A helical surface rich in glycine and alanine poses an awkward chemical problem: a binder has to fit closely against shallow nonpolar patches while accommodating the charged side chains around them. Here that surface belonged to a COQ9 family protein from a Geminicoccaceae bacterium. All the structures and binding outcomes below were computed, not measured.

The target sequence: MQAEEATKMDDTGPGDAADVRRRTKGAIVEAALTHAAFDGWTDDTVLYAAAECEVDSRTARRLFPRGGKDLLAAVDDWLDRRMLRTFDPEALEAMPVRKRIAALVRARFEPLDGHEEAMRRAALAHAMPWAAGSSARRVWRTADRIWEAAGFPDTSADGFSRYSRRGLLVGILASTYLYWLDDRSPNHADSWAFLDRRIDDALKFGRTTAGLTRWLPRLPRGRSGAGASQGRP

The starting 86-residue minibinder: DDDEDERIFRRFIIALSAALIFALKIQLRIRAEEKKDSKDGDGGDEERKERRERIRKLAELLFDLVQFAAAAFAIKAAEEEEKKKE

Predicted complex (target, then binder):
Amino acid sequence: MQAEEATKMDDTGPGDAADVRRRTKGAIVEAALTHAAFDGWTDDTVLYAAAECEVDSRTARRLFPRGGKDLLAAVDDWLDRRMLRTFDPEALEAMPVRKRIAALVRARFEPLDGHEEAMRRAALAHAMPWAAGSSARRVWRTADRIWEAAGFPDTSADGFSRYSRRGLLVGILASTYLYWLDDRSPNHADSWAFLDRRIDDALKFGRTTAGLTRWLPRLPRGRSGAGASQGRP
Amino acid sequence: DDDEDERIFRRFIIALSAALIFALKIQLRIRAEEKKDSKDGDGGDEERKERRERIRKLAELLFDLVQFAAAAFAIKAAEEEEKKKE
């Protein structure tokens, strides 16, 4: 009987088979959010989530060969894909850049509403020393995807702009994530207000830093790039 | 050299990951302290407000550290590009 689900998938063309695989992984990720709050992001959580989706253990191991590590990576890809599907590119282009970033970041957090404990465990797992390199690569890739969706692909940037833009988003994402994990306000309204303030600060800081970089040979080393910025309650 | 730039970038990102670990550990400690202190029901509203404020300040500090590190990294990347043009 287990072959019947694979047989249904095999009736489709190669592109359709890739889409079915992707949708199946997405369903398992979504189910795993509930399980991970209690069991963590483990090999067993892959199997528990797969069983909930009526996917047998052999198929689950094929989809996630490294178990919990692949599941954690799949969460990031699932969130990135949902974020990118949420918006018509033309609708994003009609917004100011500030609003494009806010919309994209919110769209990444909104599917996680109610799963804060699972995501706290995910953050701790990503931050472990043996995982830090791969986790860092994924955060950097997410920052890339956000800028590309906002209309600023990596191919359009010089070396300084490429790295500074990614760094700005990493700061926004990390700080908002930390705040969001403990936010109990209705619909995370406090998190979105926090996010808006961080985006404003990051864009202001980025413009100031870009100006200073163009004049680097003229500026003494050690000066603060922030200038008169202060008094933030 | 591209290989050296990749190593510097990786160190930067790993350092940011370490900062996140540290911030999460502090957040968990703040949560644990609130649970001990706010077992008295309604007496916990002011404690919950204080906890939220401490976590907001922690998240703002994390943001500031990342912004500073990002600027330092971008300056080093621009310096490396200048050297390659020579």

The binder laid two helices across the site, the first against target residues including L124, A136 and W140, the second along the stretch from F160 to D182 and against F194 to F205. Residues numbered above 100 are always the target's. Each design was made from the best one so far, the parent.

With R51→K, E60→R and F63→Y, the modelled interface was less stable than at the start. On helix 2, K51 lost arginine's salt bridge to target D182, while R60 paired with D201 but sat beside the like-charged R198. Y63 hydrogen-bonded to the target backbone yet gave up the ring's contact with G171, so the new polar contacts may not have repaid the losses.

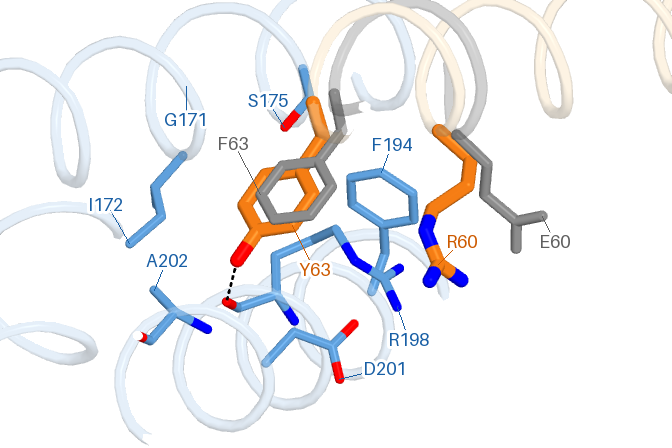
F63→Y and E60→R near target G171, R198 and D201, with old side chains gray, new ones orange and target residues blue. Here and below, any dashes link polar atoms that lie close in one sampled model; some don't hold up in repeat predictions, and the text doesn't count them.

The combination of R51→I, R56→K, L58→H and F63→M was a large predicted regression. No reliable complex emerged, leaving the cause open. The original side chains had met target D182, Y179, L178 and the patch around G171, respectively, so much of helix 2's footing changed at once.

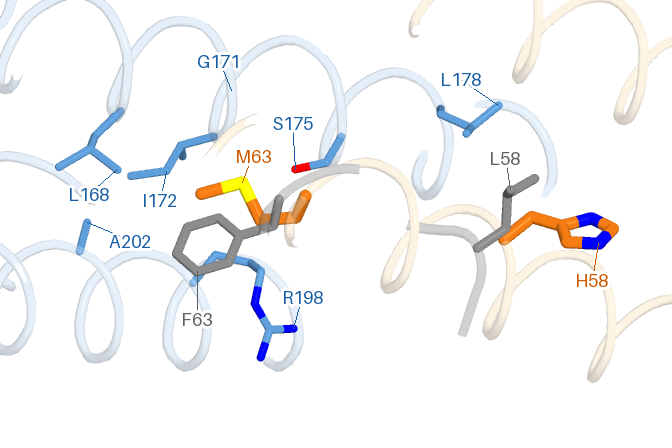
F63→M and L58→H with target G171, I172 and L178.

A binder carrying A23→S, R51→K, I75→R and E81→Y was expected to bind far less avidly than the parent. S23 settled against target L178, but K51 again lost the bridge to D182, and Y81 dropped glutamate's hydrogen bond to the G159 backbone. Loosening both ends of helix 2 may explain the result.

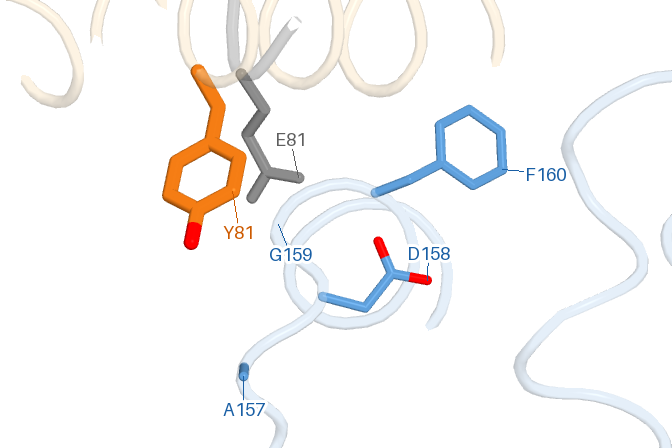
E81→Y beside target G159 and F160.

After I8→M and Q27→Y, the interface was predicted to be far more stable, and this design became the parent. On helix 1, Q27 had contacted target L178 and its backbone. In a shifted pose, tyrosine lay against A123, L178 and L181 and hydrogen-bonded to D182, a natural fit for a nonpolar patch with an acidic edge. Position 8 made no lasting contact before or after, so tyrosine is the likelier contributor, though it was not tested alone.

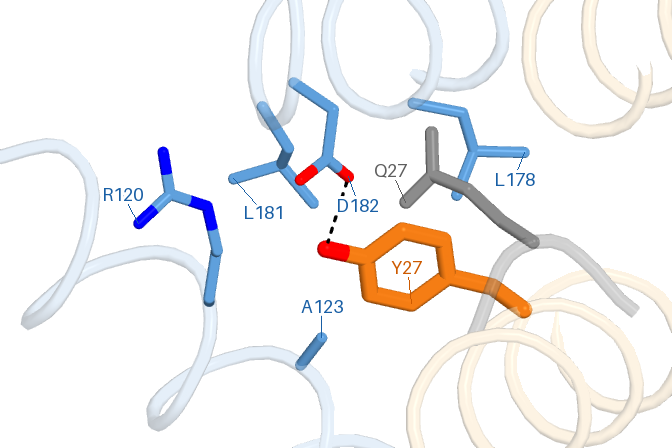
Q27→Y among target A123, L178, L181 and D182.

F12→P, R31→S and I55→V together marked a computed step back. S31 lost arginine's salt bridges to target E117 and D182, and V55 moved from D182 to L178. Position 12 traded G167 for W140 and Y163 as the pose shifted, and proline, lacking an amide hydrogen, may also have strained helix 1.

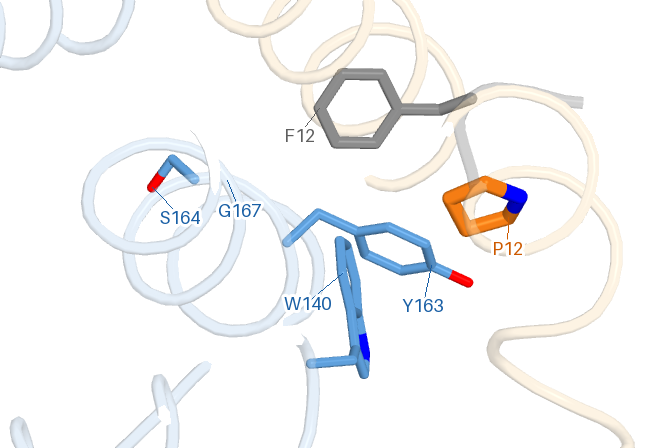
F12→P near target W140, Y163 and G167.

With L16→F, L20→I, Q67→E and E86→K, the binder was predicted to bind about as avidly as the parent, which was kept. F16 preserved leucine's contacts with target W140 and G167, while I20 held A174 but lost V170. E67 exchanged a hydrogen bond to the D201 backbone for contact with L168 and F205, and K86 stayed off the interface.

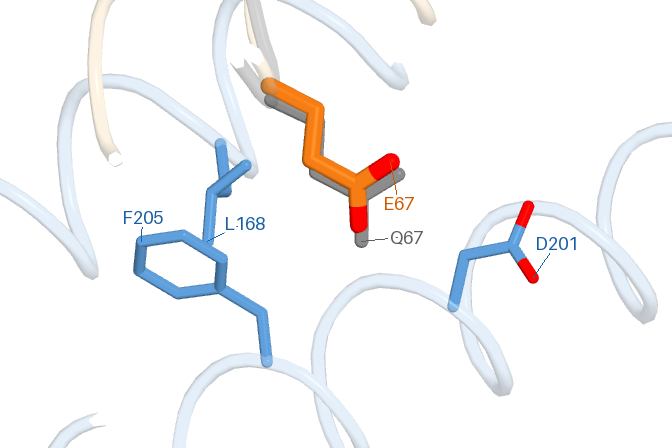
Q67→E with target L168, D201 and F205.

Q67→E, F73→W, A78→Q and E82→N left the modelled interface about as stable as before and were not retained. The larger W73 reached target F160 as well as Y163, while E67 came close to the like-charged D201, and these effects may have offset each other. Neither Q78 nor N82 engaged the target.

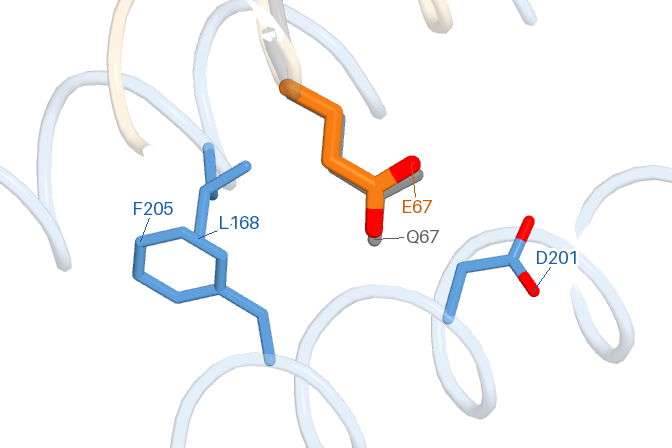
Q67→E beside target L168, D201 and F205.

R56→K, A59→I and E86→V brought a severe predicted regression, without a dependable structure to explain it. In the parent, R56 bridged to target D183 and D190, and A59 nestled against S175, Y179 and F194. A branched isoleucine may not fit where that methyl group sat.

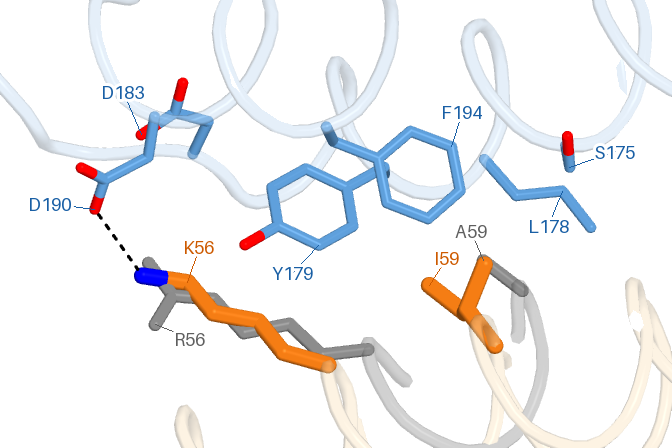
A59→I and R56→K near target Y179, D183, D190 and F194.

The design with Y27→R, A70→V, A77→G and E86→Q was expected to bind much less avidly. R27 formed a salt bridge to target D182, but it gave up the ring's nonpolar contacts and approached the positive R120. V70 touched more of the target around G167, and the pose shifted. Charge pairing seemed a poor substitute for the ring, though valine may share the blame.

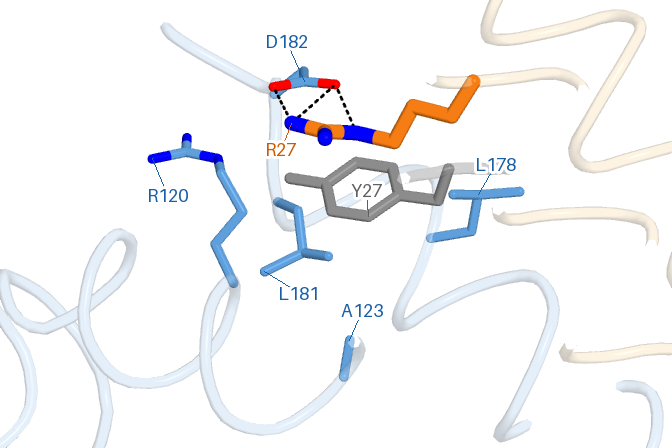
Y27→R among target R120, L178 and D182.

The computed interface was far less stable after S17→D, F63→L and A77→T. D17 lost serine's hydrogen bond to target W140. L63 still reached G171 and R198 but no longer I172 or D201, suggesting that it underfilled the space the ring had occupied. T77 gained contact with Y163, evidently too little to compensate.

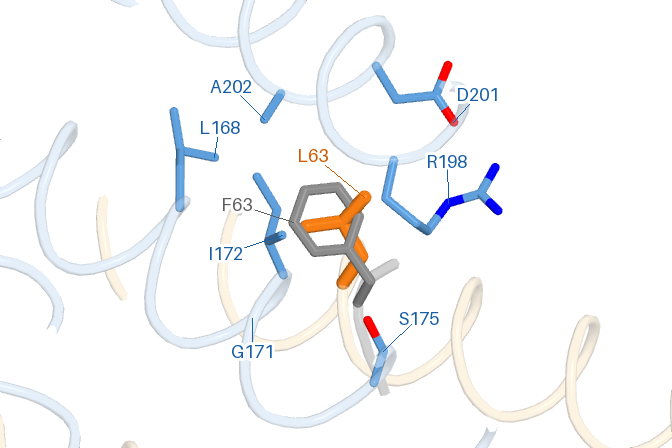
F63→L with target G171, I172, R198 and D201.

E60→D and K85→R amounted to no real predicted change, and the parent stood. D60 formed a salt bridge with target R198, which glutamate had only grazed, while R85 stayed clear of the target. An ion pair at the rim may gain little over its interactions with water.

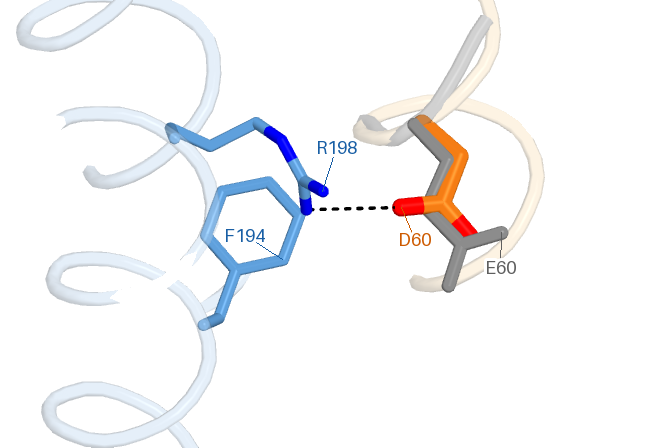
E60→D beside target F194 and R198.

With D5→I, S17→A and L24→I, the binder was expected to bind more avidly, and it became the new parent. I5 rested on target Y163, where aspartate had made no steady contact. A17 exchanged the hydrogen bond to W140 for contact with A132, and I24 kept A123 while trading H126 for A127. Binder I13 and L16 moved onto target A136, so a more nonpolar helix 1 may have seated better as a whole.

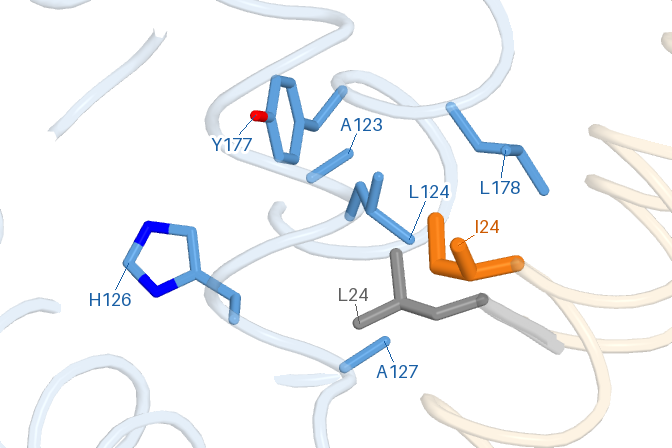
L24→I near target A123, H126 and A127.

I5→N, F63→D, V66→K and A78→W made the predicted interface far less stable, and the binder could not be placed with confidence. F63 and V66 had covered the target's nonpolar stretch from V170 to I172, where burying charges would probably be costly. The contacts of I5 with Y163 and of the small A78 with F160 were also at risk.

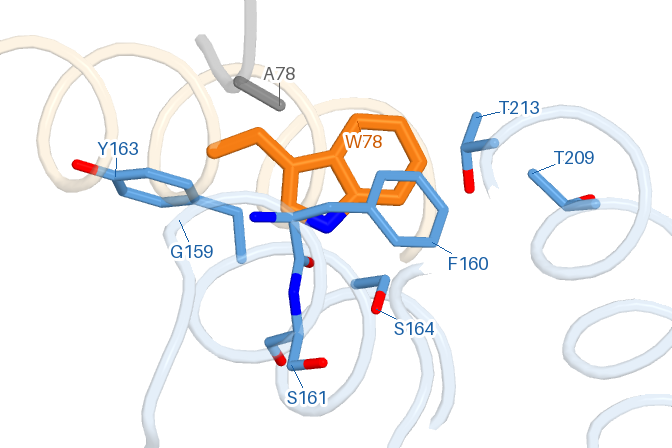
A78→W, laid onto the earlier design's pose, near target G159, F160 and T213.

L16→K, I21→A, Q67→A and A71→L gave a computed improvement and were carried forward. L71 spanned target L168 and F205, where alanine had reached only F205, while A67 largely withdrew from both. In effect, leucine replaced glutamine on a greasy patch, which plausibly helped. K16 kept the contacts with A136 and V170, presumably through its methylenes, A21 only brushed A127, and binder E6 regained a salt bridge to target R137.

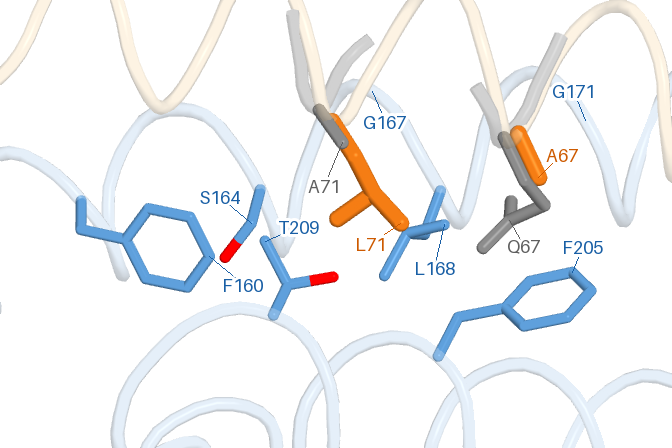
Q67→A and A71→L against target L168 and F205.

With R52→M and A70→V, the binder was predicted to bind less avidly than this new parent. M52 gained target Y179, D182 and D183, and V70 added S164, L168 and F205 to alanine's contact with G167, so these contacts do not readily explain the loss. Valine's branching may suit this close helical approach poorly.

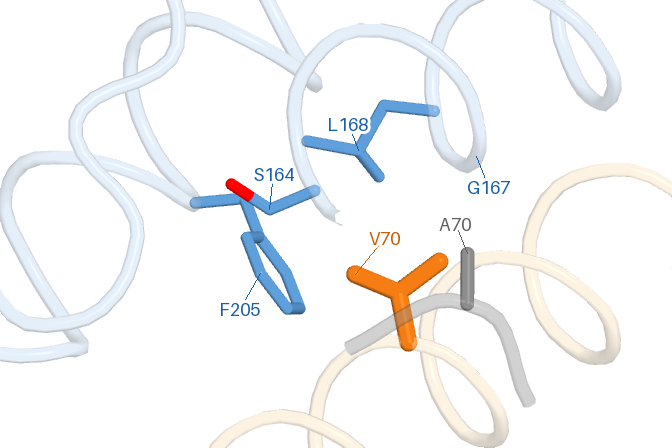
A70→V among target S164, G167, L168 and F205.

After L28→Y, I55→S, A59→S and E60→Q, the modelled interface was much less stable, with no trustworthy pose to inspect. I55 had leaned on target D182, A59 on L178, Y179 and F194, and E60 on F194. Serines would plausibly match this largely nonpolar region badly, though the bulkier Y28 near L124 cannot be excluded as a cause.

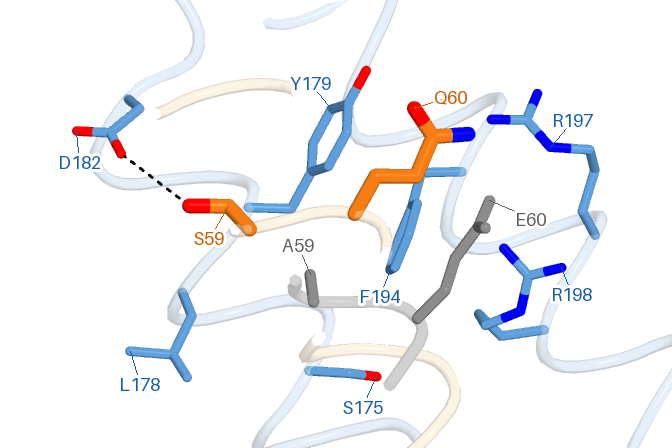
A59→S and E60→Q near target L178, Y179 and F194.

R10→L, Y27→D, R56→P and F63→W produced a steep predicted decline. In a shifted pose, L10 found target A136 and W140, and W63 hydrogen-bonded to D201. However, D27 lost all of tyrosine's contacts, and P56 let go of F194 and probably distorted helix 2.

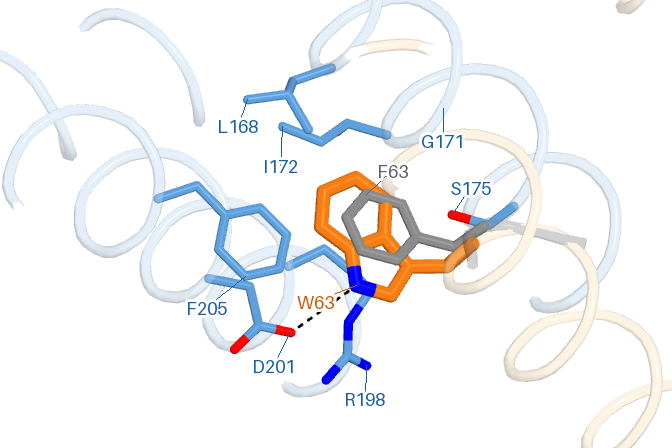
F63→W with target L168, G171, I172 and D201.

The best design overall carried D5→I, I8→M, L16→K, S17→A, I21→A, L24→I, Q27→Y, Q67→A and A71→L. Its interface was confidently modelled, and it was predicted to bind far better than the starting design.

Its sequence: DDDEIERMFRRFIIAKAAALAFAIKIYLRIRAEEKKDSKDGDGGDEERKERRERIRKLAELLFDLVAFAALAFAIKAAEEEEKKKE

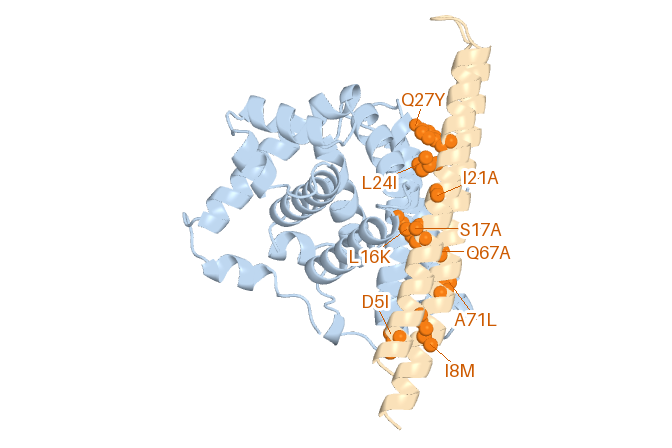
The final complex, with the target pale blue, the binder pale orange and side chains that differ from the start as orange spheres.

Taken together, the predictions favored a nonpolar binder face with aromatic rings at 27 and 63. Y27 covered target L178 and L181 while bonding to D182, and F63 lay over G171 and I172. Every design that replaced either fared worse, though always alongside other mutations. Around these, the favored designs placed I5 on Y163, F9 and F12 on W140, V66 on V170 and L71 on L168 and F205. They kept alanine at the close approaches, 59 and 70, and arginine at 31, beside D182, and at 56, against Y179 and F194.

The predictions argued against charges at binder positions 27, 63 and 66, larger or more polar residues at 59, valine at 70, and proline within either helix. Extra hydrogen bonds or salt bridges did not reliably help, and a close nonpolar fit appeared to matter more.